A methionine on one of the target's helices lies at the centre of this site, with both chains of the starting antibody Fv gathered around it. The target is a DUF4365 domain-containing protein from Nitrospiraceae.

Target sequence: MRSHTTHPLAAYSPDPALALRREMLVTSLFKYVAEIQEIEDGYAFKFRRSELLILRIADYIVFEDQHSPQLMFVLVSEPNDGVVWLQVRGSESEKEHIRTAYMPHKMCARPPA

Starting antibody: VH: QVQLQESGPGLVKPSETLSLTCTVSGFSIRGYLLHWVRQAPGKGLEWLGVINYKGNALYNTPFTSRLTISVDTSKNQFSLKLSSVTAADTAVYYCARDRNLDGLHWGQGTLVTVSS VL: EIVLTQSPDFQSVTPKEKVTITCRASQSILDELHWYQQKPDQSPKLLIKHASTLESGIPSRFSGSGSGTDFTLTINSLEAEDAATYYCQQSLDTPYTFGQGTKLEIK

Co-folded model of the target and the binder:
């Protein structure tokens, strides 16, 4: 299988319909991100605890498994009614592309002291 | 003030191509998803498709063979072409904008009648 | 494709009364449901976004609730100007779909 997503967050499929579909899925989910944390091999996106948002994150992961096979997607549900995270992880080069693709409004999303 | 205005011929002959333009004023279309929706007289609303400023489009399934949506960012406009029209395509056609999937804001609509 | 079914199709209501319109989705759409008001010969106007968020400039007598498959639009003290057709619309997945509409008249 050939992937058009060696940088899956910055490089869209040459199929225009798939590119718009990805844009809409990213827009619909990531507008609910409350916080972004840099992690060793990627970024963690924080969401409020919501059964609906958990299902939405899972749906997004299903989509990206088919289109970004080089990236790891981790759904984290913290204990005791804790917050929910989507982690997007990859190589060093993919980490910069993840930051650029999802955080154009947070160019300085490095962990503060 | 943001406004969307549909324009084009109000009468189109069967088998010909229906062509409409939506002119946006007040803001750049680069920040929005841009939709076409129609409403046959006395009927409900039917979504036709959506386009972004880069020209990537999605169409409702029944229209994939007849419908083309296009965008001209230099004119702050987007357009609809529907080929091979019949009387069933008679409707009020609306353009609409959508920021971050937060609901549609509609133009005034234009009636297009398909008749000999 | 996600089907939205509104109830009722038509309702005649006395001024000052509470009106409830429902929208049921054929599958879960989370909170990605929007409500529009369409008066005769006018374009639809956004009332409620994301199930429950009132759009700027819309009177507070309008409210929305629900998530998943069952959604409600409420008008808490009907005014004469509220006579219109009301539509729900989902934005979870393409194609976008609308309910069939609820026509509301004032007695």
């Amino acid at each position: 299988m050939r992937s058009h997503t060696t940088h899956p967050l910055a490089a869209y499929s040459p199929d225009p319909a798939l590119a718009l579909r990805r844009e809409m899925l990213v827009t619909s989910l990531f507008k609910y991100v409350a916080e972004i944390q840099e992690i060793e091999d990627g970024y963690a996106f924080k969401f409020r605890r919501s059964e609906l948002l958990i299902l939405r994150i899972a749906d997004y992961i299903v989509f990206e498994d088919q289109h970004s096979p080089q990236l790891m997607f981790v759904l984290v549900s913290e204990p005791n009614d804790g917050v929910v995270w989507l982690q997007v992880r990859g190589s060093e080069s993919e980490k910069e592309h993840i930051r650029t693709a999802y955080m154009p409004h947070k160019m300085c999303a490095r962990p503060p002291a | 003030q943001v406004q969307l205005q549909e324009s084009g011929p109000g009468l189109v002959k069967p088998s010909e191509t229906l062509s409409l333009t939506c002119t946006v004023s007040g803001f750049s279309i680069r920040g929005y998803l841009l939709h076409w929706v129609r409403q046959a007289p006395g009927k409900g609303l039917e979504w036709l498709g959506v386009i972004n400023y880069k020209g990537n489009a999605l169409y409702n399934t029944p229209f994939t063979s007849r419908l083309t949506i296009s965008v001209d960012t230099s004119k702050n406009q987007f357009s609809l072409k529907l080929s091979s029209v019949t009387a069933a395509d008679t409707a009020v056609y609306y353009c609409a904008r959508d920021r971050n999937l937060d609901g549609l804001h509609w133009g005034q609509g234009t009636l297009v009648t398909v008749s000999s | 494709e996600i089907v939205l079914t509104q109830s009722p199709d038509f309702q005649s209501v006395t001024p000052k009364e509470k009106v409830t319109i429902t929208c049921r989705a054929s599958q879960s759409i989370l909170d990605e449901l929007h409500w529009y008001q369409q008066k005769p010969d006018q374009s639809p106007k956004l009332l409620i976004k994301h199930a429950s968020t009132l759009e700027s400039g819309i009177p507070s007598r309008f409210s929305g609730s629900g998530s998943g498959t069952d959604f409600t639009l409420t008008i808490n003290s009907l005014e004469a100007e509220d006579a219109a057709t009301y539509y729900c619309q989902q934005s979870l997945d393409t194609p976008y779909t609308f309910g069939q509409g609820t026509k509301l008249e004032i007695k």

All structures and outcomes here are computed, not measured. Antibody residues are marked heavy or light and numbered sequentially along each chain. Unmarked residues, such as that central Met24, are the target's. The baseline is the best design so far.

## Mutant 1

Q: Heavy Arg30 has no stable target contact, while light Leu30 in CDR-L1 rests on Leu52 and Arg56. Does heavy R30T + light L30F reduce affinity?

A: No, predicted affinity increases, and this becomes the baseline. Heavy Thr30 stays off the target, while light Phe30 adds Leu55 and Asp59. The ring's wider coverage probably helps, though the two mutations are not separated.

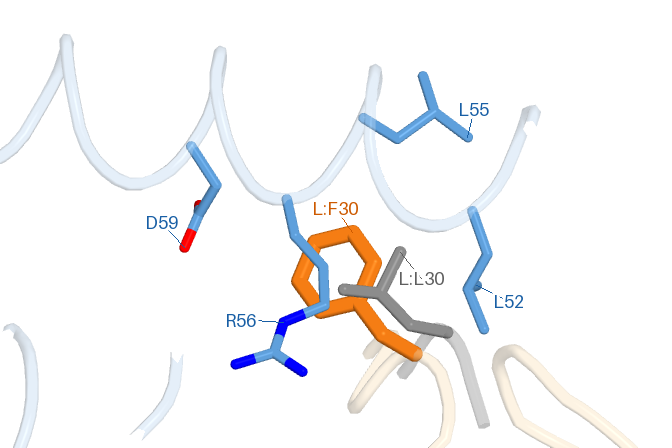
Light L30F, old side chain gray and new orange, with target Leu52, Leu55, Arg56 and Asp59 in blue. Dashes in these pictures mark polar contacts in a single prediction; the description keeps to bonds found in a majority of the models.

## Mutant 2

Q: Beside light Phe30 and its helical patch, light Asp31 touches Leu52 and pairs with Arg56. Light Asp93 pairs with Arg21, and light Tyr96 meets Met24. Is it true that light F30I+D31Y+D93N+Y96M binds more poorly?

A: No, modelled binding is comparable, and the baseline stays. Light Tyr31 reaches Tyr32, Arg48, Ser50 and Leu53, perhaps offsetting two lost salt bridges, reduced contact at light Ile30 and looser packing around Met24.

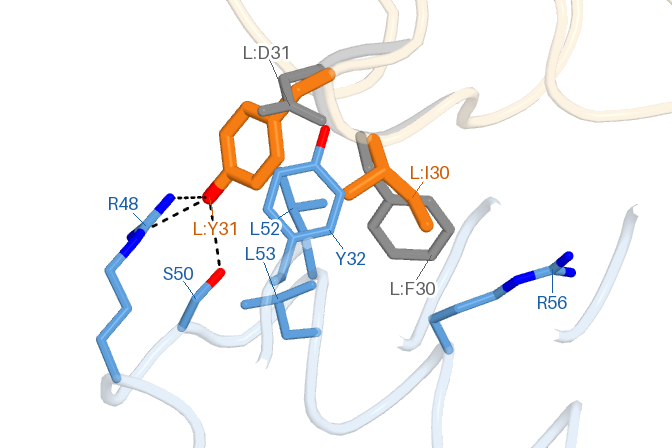
Light D31Y+F30I near Arg48, Ser50 and Arg56, with the old binder laid onto the new pose.

## Mutant 3

Q: Heavy Thr30 and heavy Tyr53 lack stable contacts, heavy Asp102 pairs with Lys31, and light Asp31 with Arg56. Does heavy T30L+Y53M+D102W + light D31Y weaken binding?

A: No, predicted binding looks unaffected, and nothing is kept. Heavy Trp102 finds Arg110, while light Tyr31 hydrogen-bonds to Ser50 and lies against Leu52 and Leu53. These contacts may compensate for the lost salt bridges.

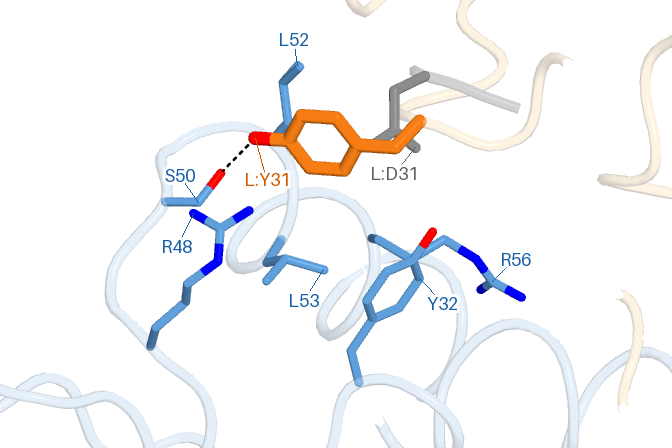
Light D31Y near Ser50, Leu52, Leu53 and Arg56.

## Mutant 4

Q: Light Glu32 in CDR-L1 forms a salt bridge with Arg56. Does light E32T give better affinity than the baseline?

A: Yes, computed affinity is better, and the mutation is kept. The threonine only grazes Ser28 and Arg56, so new contacts do not explain the gain. A smaller side chain may simply fit more easily here.

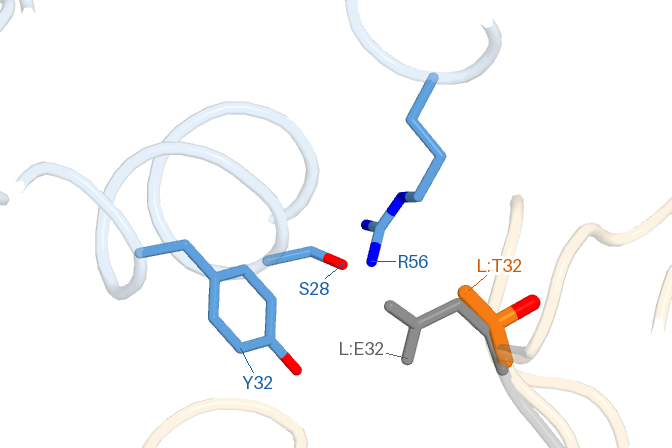
Light E32T beside Ser28, Tyr32 and Arg56.

## Mutant 5

Q: Heavy Asn56 in CDR-H2 touches Pro16, and light Asp31 meets Leu52 and Arg56. Is heavy N56S + light D31M a poorer binder?

A: Yes, it is predicted to be far poorer and is dropped. Heavy Ser56 adds Leu20, but light Met31 loses hold of the target and light Phe30 slips off Leu55 and Arg56. Disturbance of CDR-L1 seems the likelier cause.

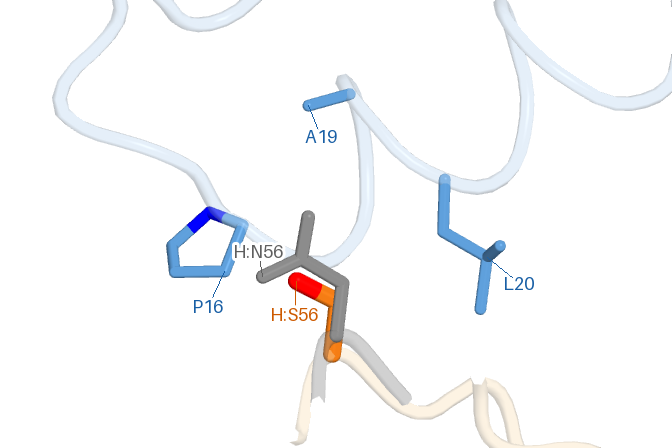
Heavy N56S near Pro16, Ala19 and Leu20.

## Mutant 6

Q: Heavy Leu58 covers Ala17, Leu20 and Arg21, and heavy Leu101 meets Met24, Ser28 and Lys31. Heavy Asp102 pairs with Lys31, and light Asp93 with Arg21. Does heavy L58W+L101Y+D102E + light D93W make a better or worse binder?

A: A far worse one in the prediction, so the baseline stands. No reliable pose emerges, though four larger side chains could plausibly crowd the interface.

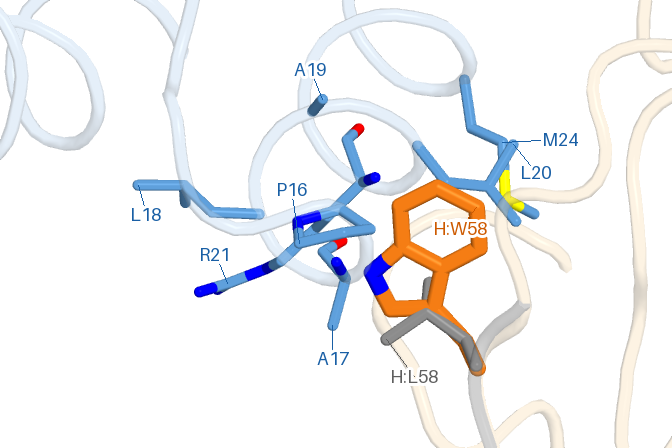
Heavy L58W laid onto the earlier pose, near Ala17, Leu20 and Arg21.

## Mutant 7

Q: The backbone of heavy Asn100 hydrogen-bonds to Lys31, as does light His50. Light Thr32 grazes Ser28 and Arg56, and light Asp93 pairs with Arg21. Does heavy N100K + light T32W+H50Y+D93W reduce affinity?

A: Yes, predicted affinity falls sharply, and the set is dropped. Light Trp32 and light Tyr50 press against Lys31, the pose shifts, and the salt bridges from heavy Asp102 and light Asp93 disappear. The added bulk may displace the antibody.

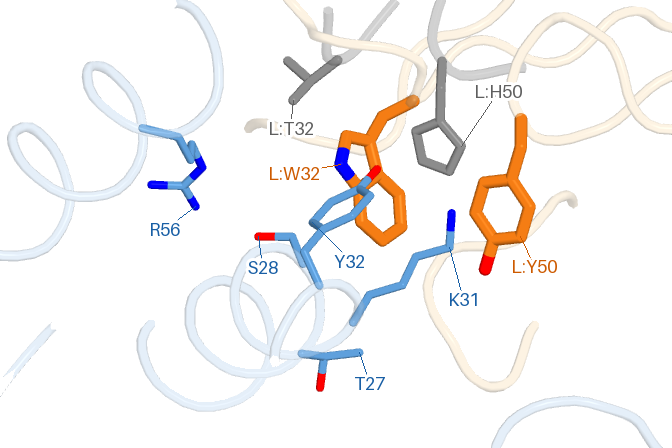
Light T32W+H50Y near Ser28, Lys31 and Tyr32.

## Mutant 8

Q: Light Phe30 covers Leu55, Arg56 and Asp59, and light Asp93 pairs with Arg21. Is it true that light F30G+D93P binds more poorly?

A: Yes, modelled binding is much poorer, and neither is kept. The glycine only brushes Leu52, and the proline makes no lasting contact. Losing either the ring or the salt bridge could be responsible.

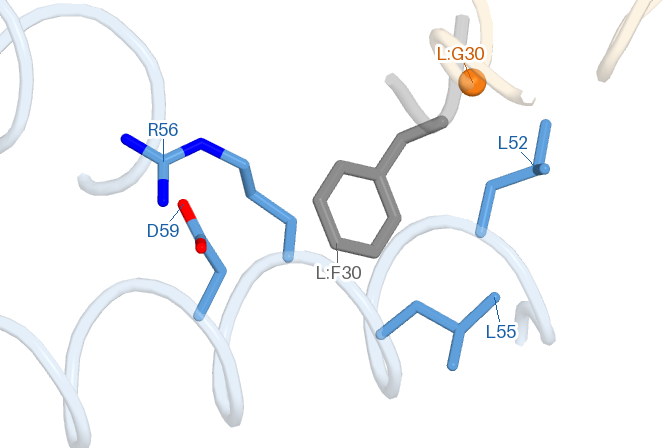
Light F30G beside Leu52, Leu55, Arg56 and Asp59.

## Mutant 9

Q: Heavy Leu33 in CDR-H1 touches Met24, and heavy Leu101 in CDR-H3 meets Met24, Ser28 and Lys31. Heavy Tyr32 and light Glu55 lack stable contacts. Does heavy Y32S+L33K+L101G + light E55Q weaken binding?

A: No, it strengthens predicted binding, and all four mutations join the baseline. Heavy Lys33 lies along Leu20 and Met24 and forms a salt bridge with Glu23. Heavy Gly101 makes little contact, while heavy Asn100 gains Thr27. Lysine's nonpolar stem and charged tip plausibly suit this spot, but its effect is not isolated.

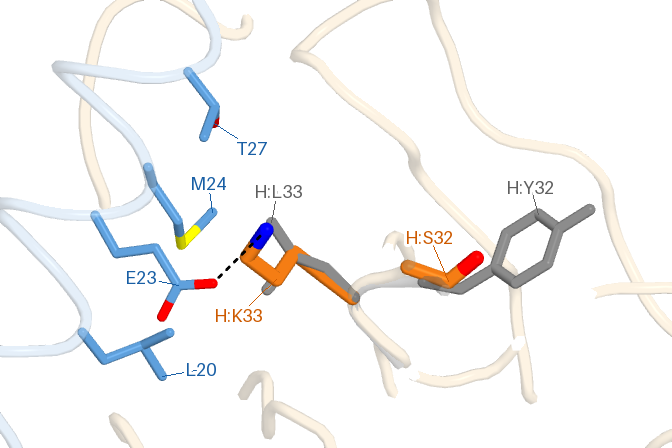
Heavy L33K+Y32S near Leu20, Glu23, Met24 and Thr27.

## Mutant 10

Q: Heavy Ile29 lacks stable contacts, light Phe30 covers the Leu55 patch, light Asp93 meets Arg21 and Leu25, and light Thr94 touches Met24. Does heavy I29L + light F30L+D93E+T94L give better affinity?

A: No, computed affinity is far poorer, and the baseline stays. Without a trustworthy pose, contacts cannot explain the loss.

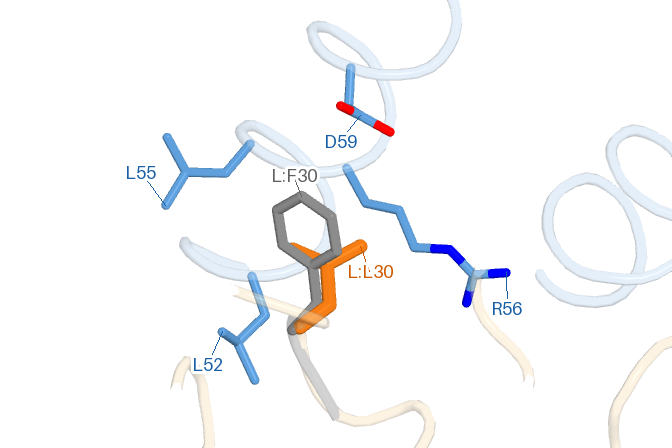
Light F30L laid onto the earlier pose, near Leu55, Arg56 and Asp59.

## Mutant 11

Q: Heavy Lys33 spans Leu20, Glu23 and Met24, while light Phe30 spans Leu55, Arg56 and Asp59. Is heavy K33L + light F30L a poorer binder?

A: Yes, it is predicted to be far poorer and is dropped. Heavy Leu33 keeps only Met24, and light Leu30 trades Leu55 and Asp59 for Leu52 and Leu53. This suggests that the lysine, the ring or both matter.

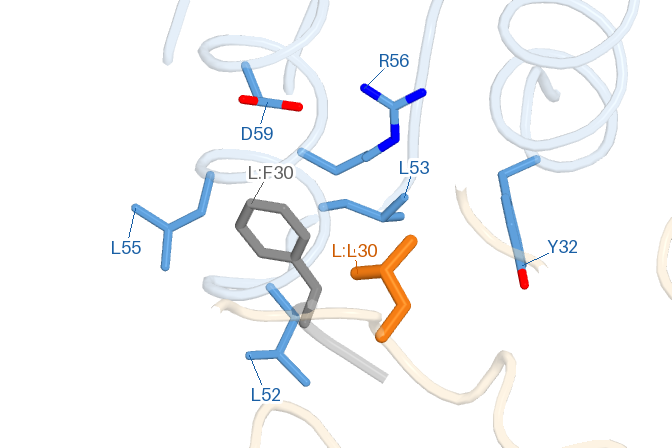
Light F30L among Leu52, Leu53, Leu55, Arg56 and Asp59.

## Mutant 12

Q: Heavy Thr30 is off the target, heavy Lys33 pairs with Glu23, light Phe30 covers the Leu55 patch, and light Leu92 skims Leu25, Arg56 and Asp59. Does heavy T30S+K33V + light F30L+L92F make a better or worse binder?

A: A worse one in the prediction, so nothing is kept. Light Phe92 picks up Asp59 as light Leu30 loses it. Heavy Val33 is short and uncharged, and the missing Glu23 salt bridge probably contributes.

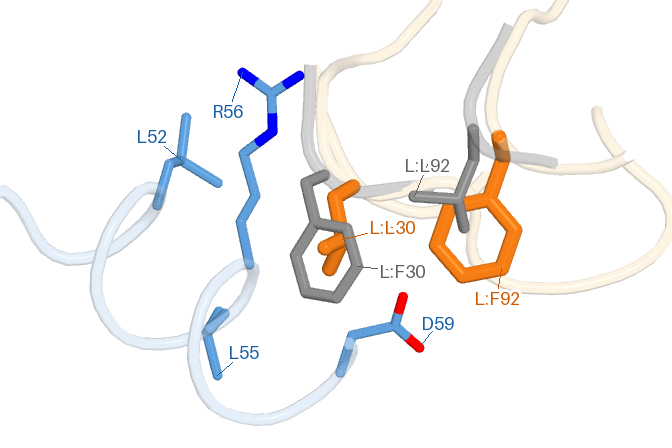
Light F30L+L92F near Leu55, Arg56 and Asp59.

## Mutant 13

Q: Heavy Asp102 in CDR-H3 forms a salt bridge with Lys31. Does heavy D102S reduce affinity?

A: No, predicted affinity seems steady, and the baseline stays. The serine hydrogen-bonds to Lys31, so a negative charge appears dispensable here.

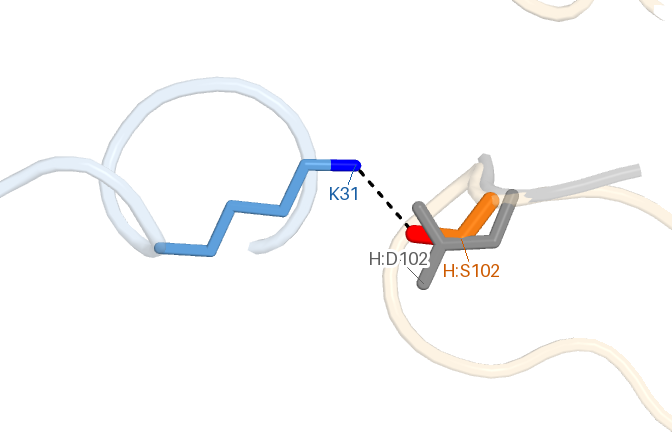
Heavy D102S beside Lys31.

## Mutant 14

Q: Light Asp31 rests on Leu52. Is it true that light D31L binds more poorly?

A: Yes, modelled binding is far poorer, and the aspartate stays. The leucine merely grazes Tyr32, light Phe30 loses Asp59, and heavy Asn100 loses its bond to Lys31. This position may need a polar group, which the tyrosine tolerated earlier also has.

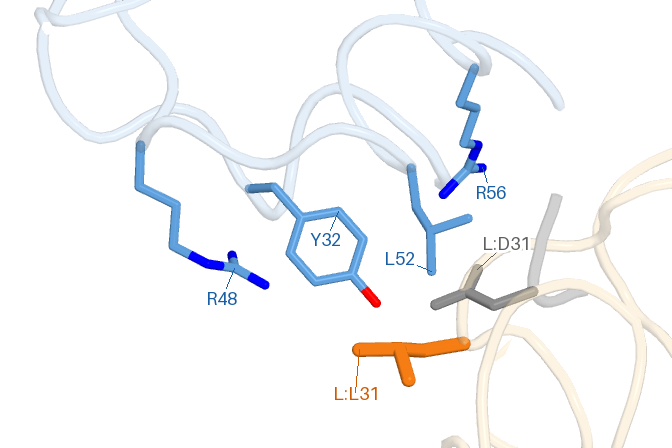
Light D31L near Tyr32, Arg48, Leu52 and Arg56.

## Mutant 15

Q: Heavy Lys33 pairs with Glu23, heavy Asn56 touches Pro16, heavy Asn100 meets Thr27 and Lys31, and light Asp93 pairs with Arg21. Does heavy K33V+N56L+N100K + light D93L weaken binding?

A: Yes, predicted binding weakens, and the set is dropped. Heavy Leu56 and heavy Lys100 keep the old partners, but heavy Val33 retains only Met24 and light Leu93 disengages. The two lost salt bridges are the likely cost.

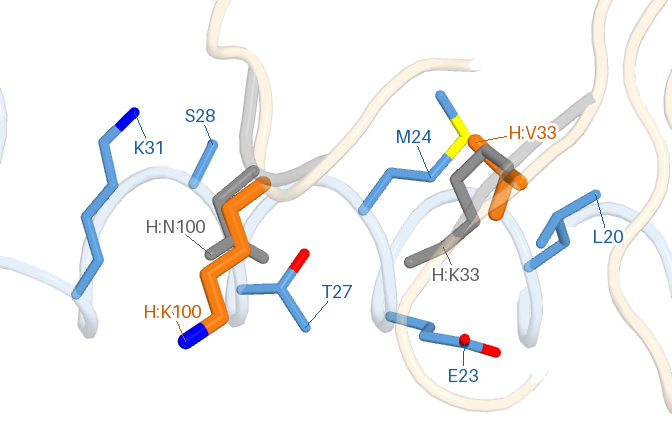
Heavy K33V+N100K near Glu23, Met24, Thr27 and Lys31.

## Mutant 16

Q: Light Thr32 grazes Arg56, and light His50 in CDR-L2 hydrogen-bonds to Lys31. Does light T32Q+H50Q give better affinity?

A: No, computed affinity is much poorer, and neither is kept. Light Gln32 bonds to Tyr32, but light Gln50 hardly reaches Lys31 and heavy Asp102 loses its salt bridge. The longer light Gln32 or the missing histidine may unsettle this region.

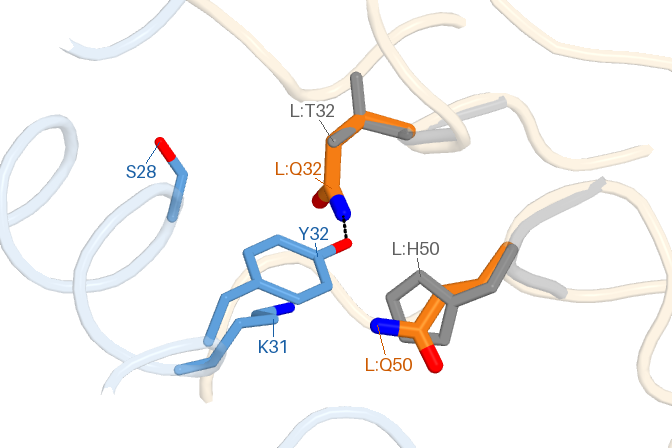
Light H50Q+T32Q near Ser28, Lys31 and Tyr32, with the old binder laid onto the new pose.

## Mutant 17

Q: Light Phe30 lies against Leu55, Arg56 and Asp59. Is light F30W a poorer binder?

A: Yes, it is predicted to be far poorer and is dropped. Tryptophan keeps those partners and adds Leu52, so the contacts do not explain the loss. Its larger ring may fit with strain.

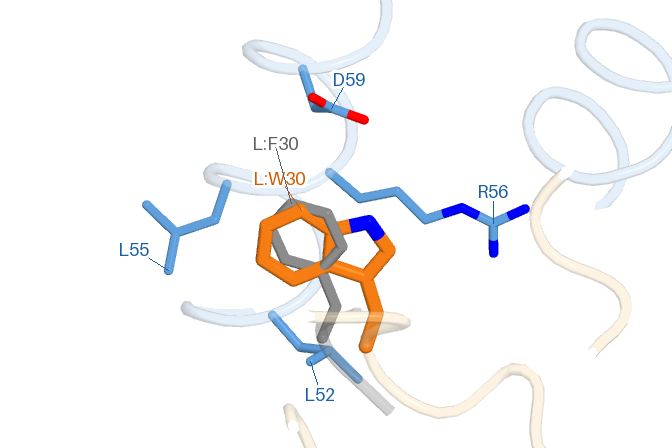
Light F30W beside Leu52, Leu55, Arg56 and Asp59.

## Mutant 18

Q: Heavy Thr30 is off the target, heavy Lys33 pairs with Glu23, light Phe30 covers the Leu55 patch, and light Thr32 grazes Arg56. Does heavy T30R+K33L + light F30L+T32E make a better or worse binder?

A: A far worse one in the prediction, so the baseline stands. Heavy Leu33 loses Glu23, and light Leu30 loses Leu55 and Asp59. Light Glu32 bonds to Lys31 and Tyr32, while heavy Asp102 loses its salt bridge. These reversions probably undo several earlier gains together.

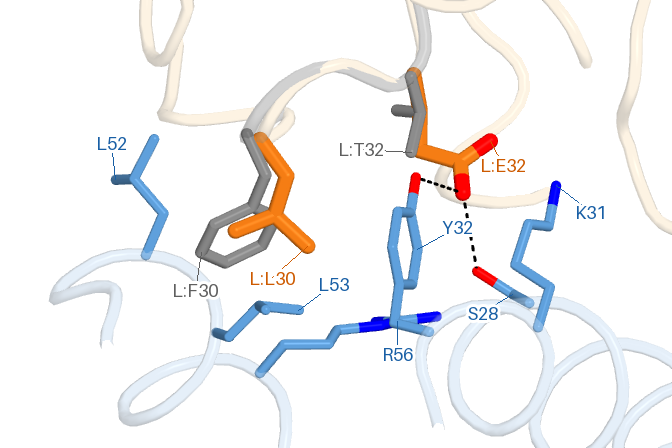
Light F30L+T32E near Lys31, Tyr32, Leu52 and Arg56, with the old binder laid onto the new pose.

## What this target wants

The best design is mutant 9, predicted to bind far better than the start. It carries heavy R30T+Y32S+L33K+L101G + light L30F+E32T+E55Q.

Final antibody: VH: QVQLQESGPGLVKPSETLSLTCTVSGFSITGSKLHWVRQAPGKGLEWLGVINYKGNALYNTPFTSRLTISVDTSKNQFSLKLSSVTAADTAVYYCARDRNGDGLHWGQGTLVTVSS VL: EIVLTQSPDFQSVTPKEKVTITCRASQSIFDTLHWYQQKPDQSPKLLIKHASTLQSGIPSRFSGSGSGTDFTLTINSLEAEDAATYYCQQSLDTPYTFGQGTKLEIK

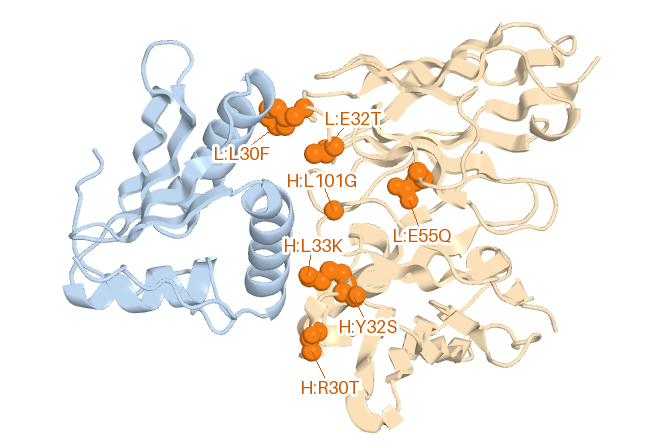
The final complex, target pale blue and binder pale orange, with side chains that differ from the start as orange spheres.

The predictions favor nonpolar packing around Met24, supplied by heavy Val50, light Thr94, light Tyr96 and the stem of heavy Lys33. Around that core they favor complementary charges, with heavy Lys33 facing Glu23 and light Asp93 facing Arg21, although neither is tested alone. Lys31 takes polar partners in light His50, the backbone of heavy Asn100, and aspartate or serine at heavy 102.

In CDR-L1, the predictions favor phenylalanine at light 30, a side chain with a polar group at light 31, and a small threonine at light 32. They argue against tryptophan at light 30 and leucine at light 31 and, less directly, against shrinking light Phe30 or adding several bulky residues at once.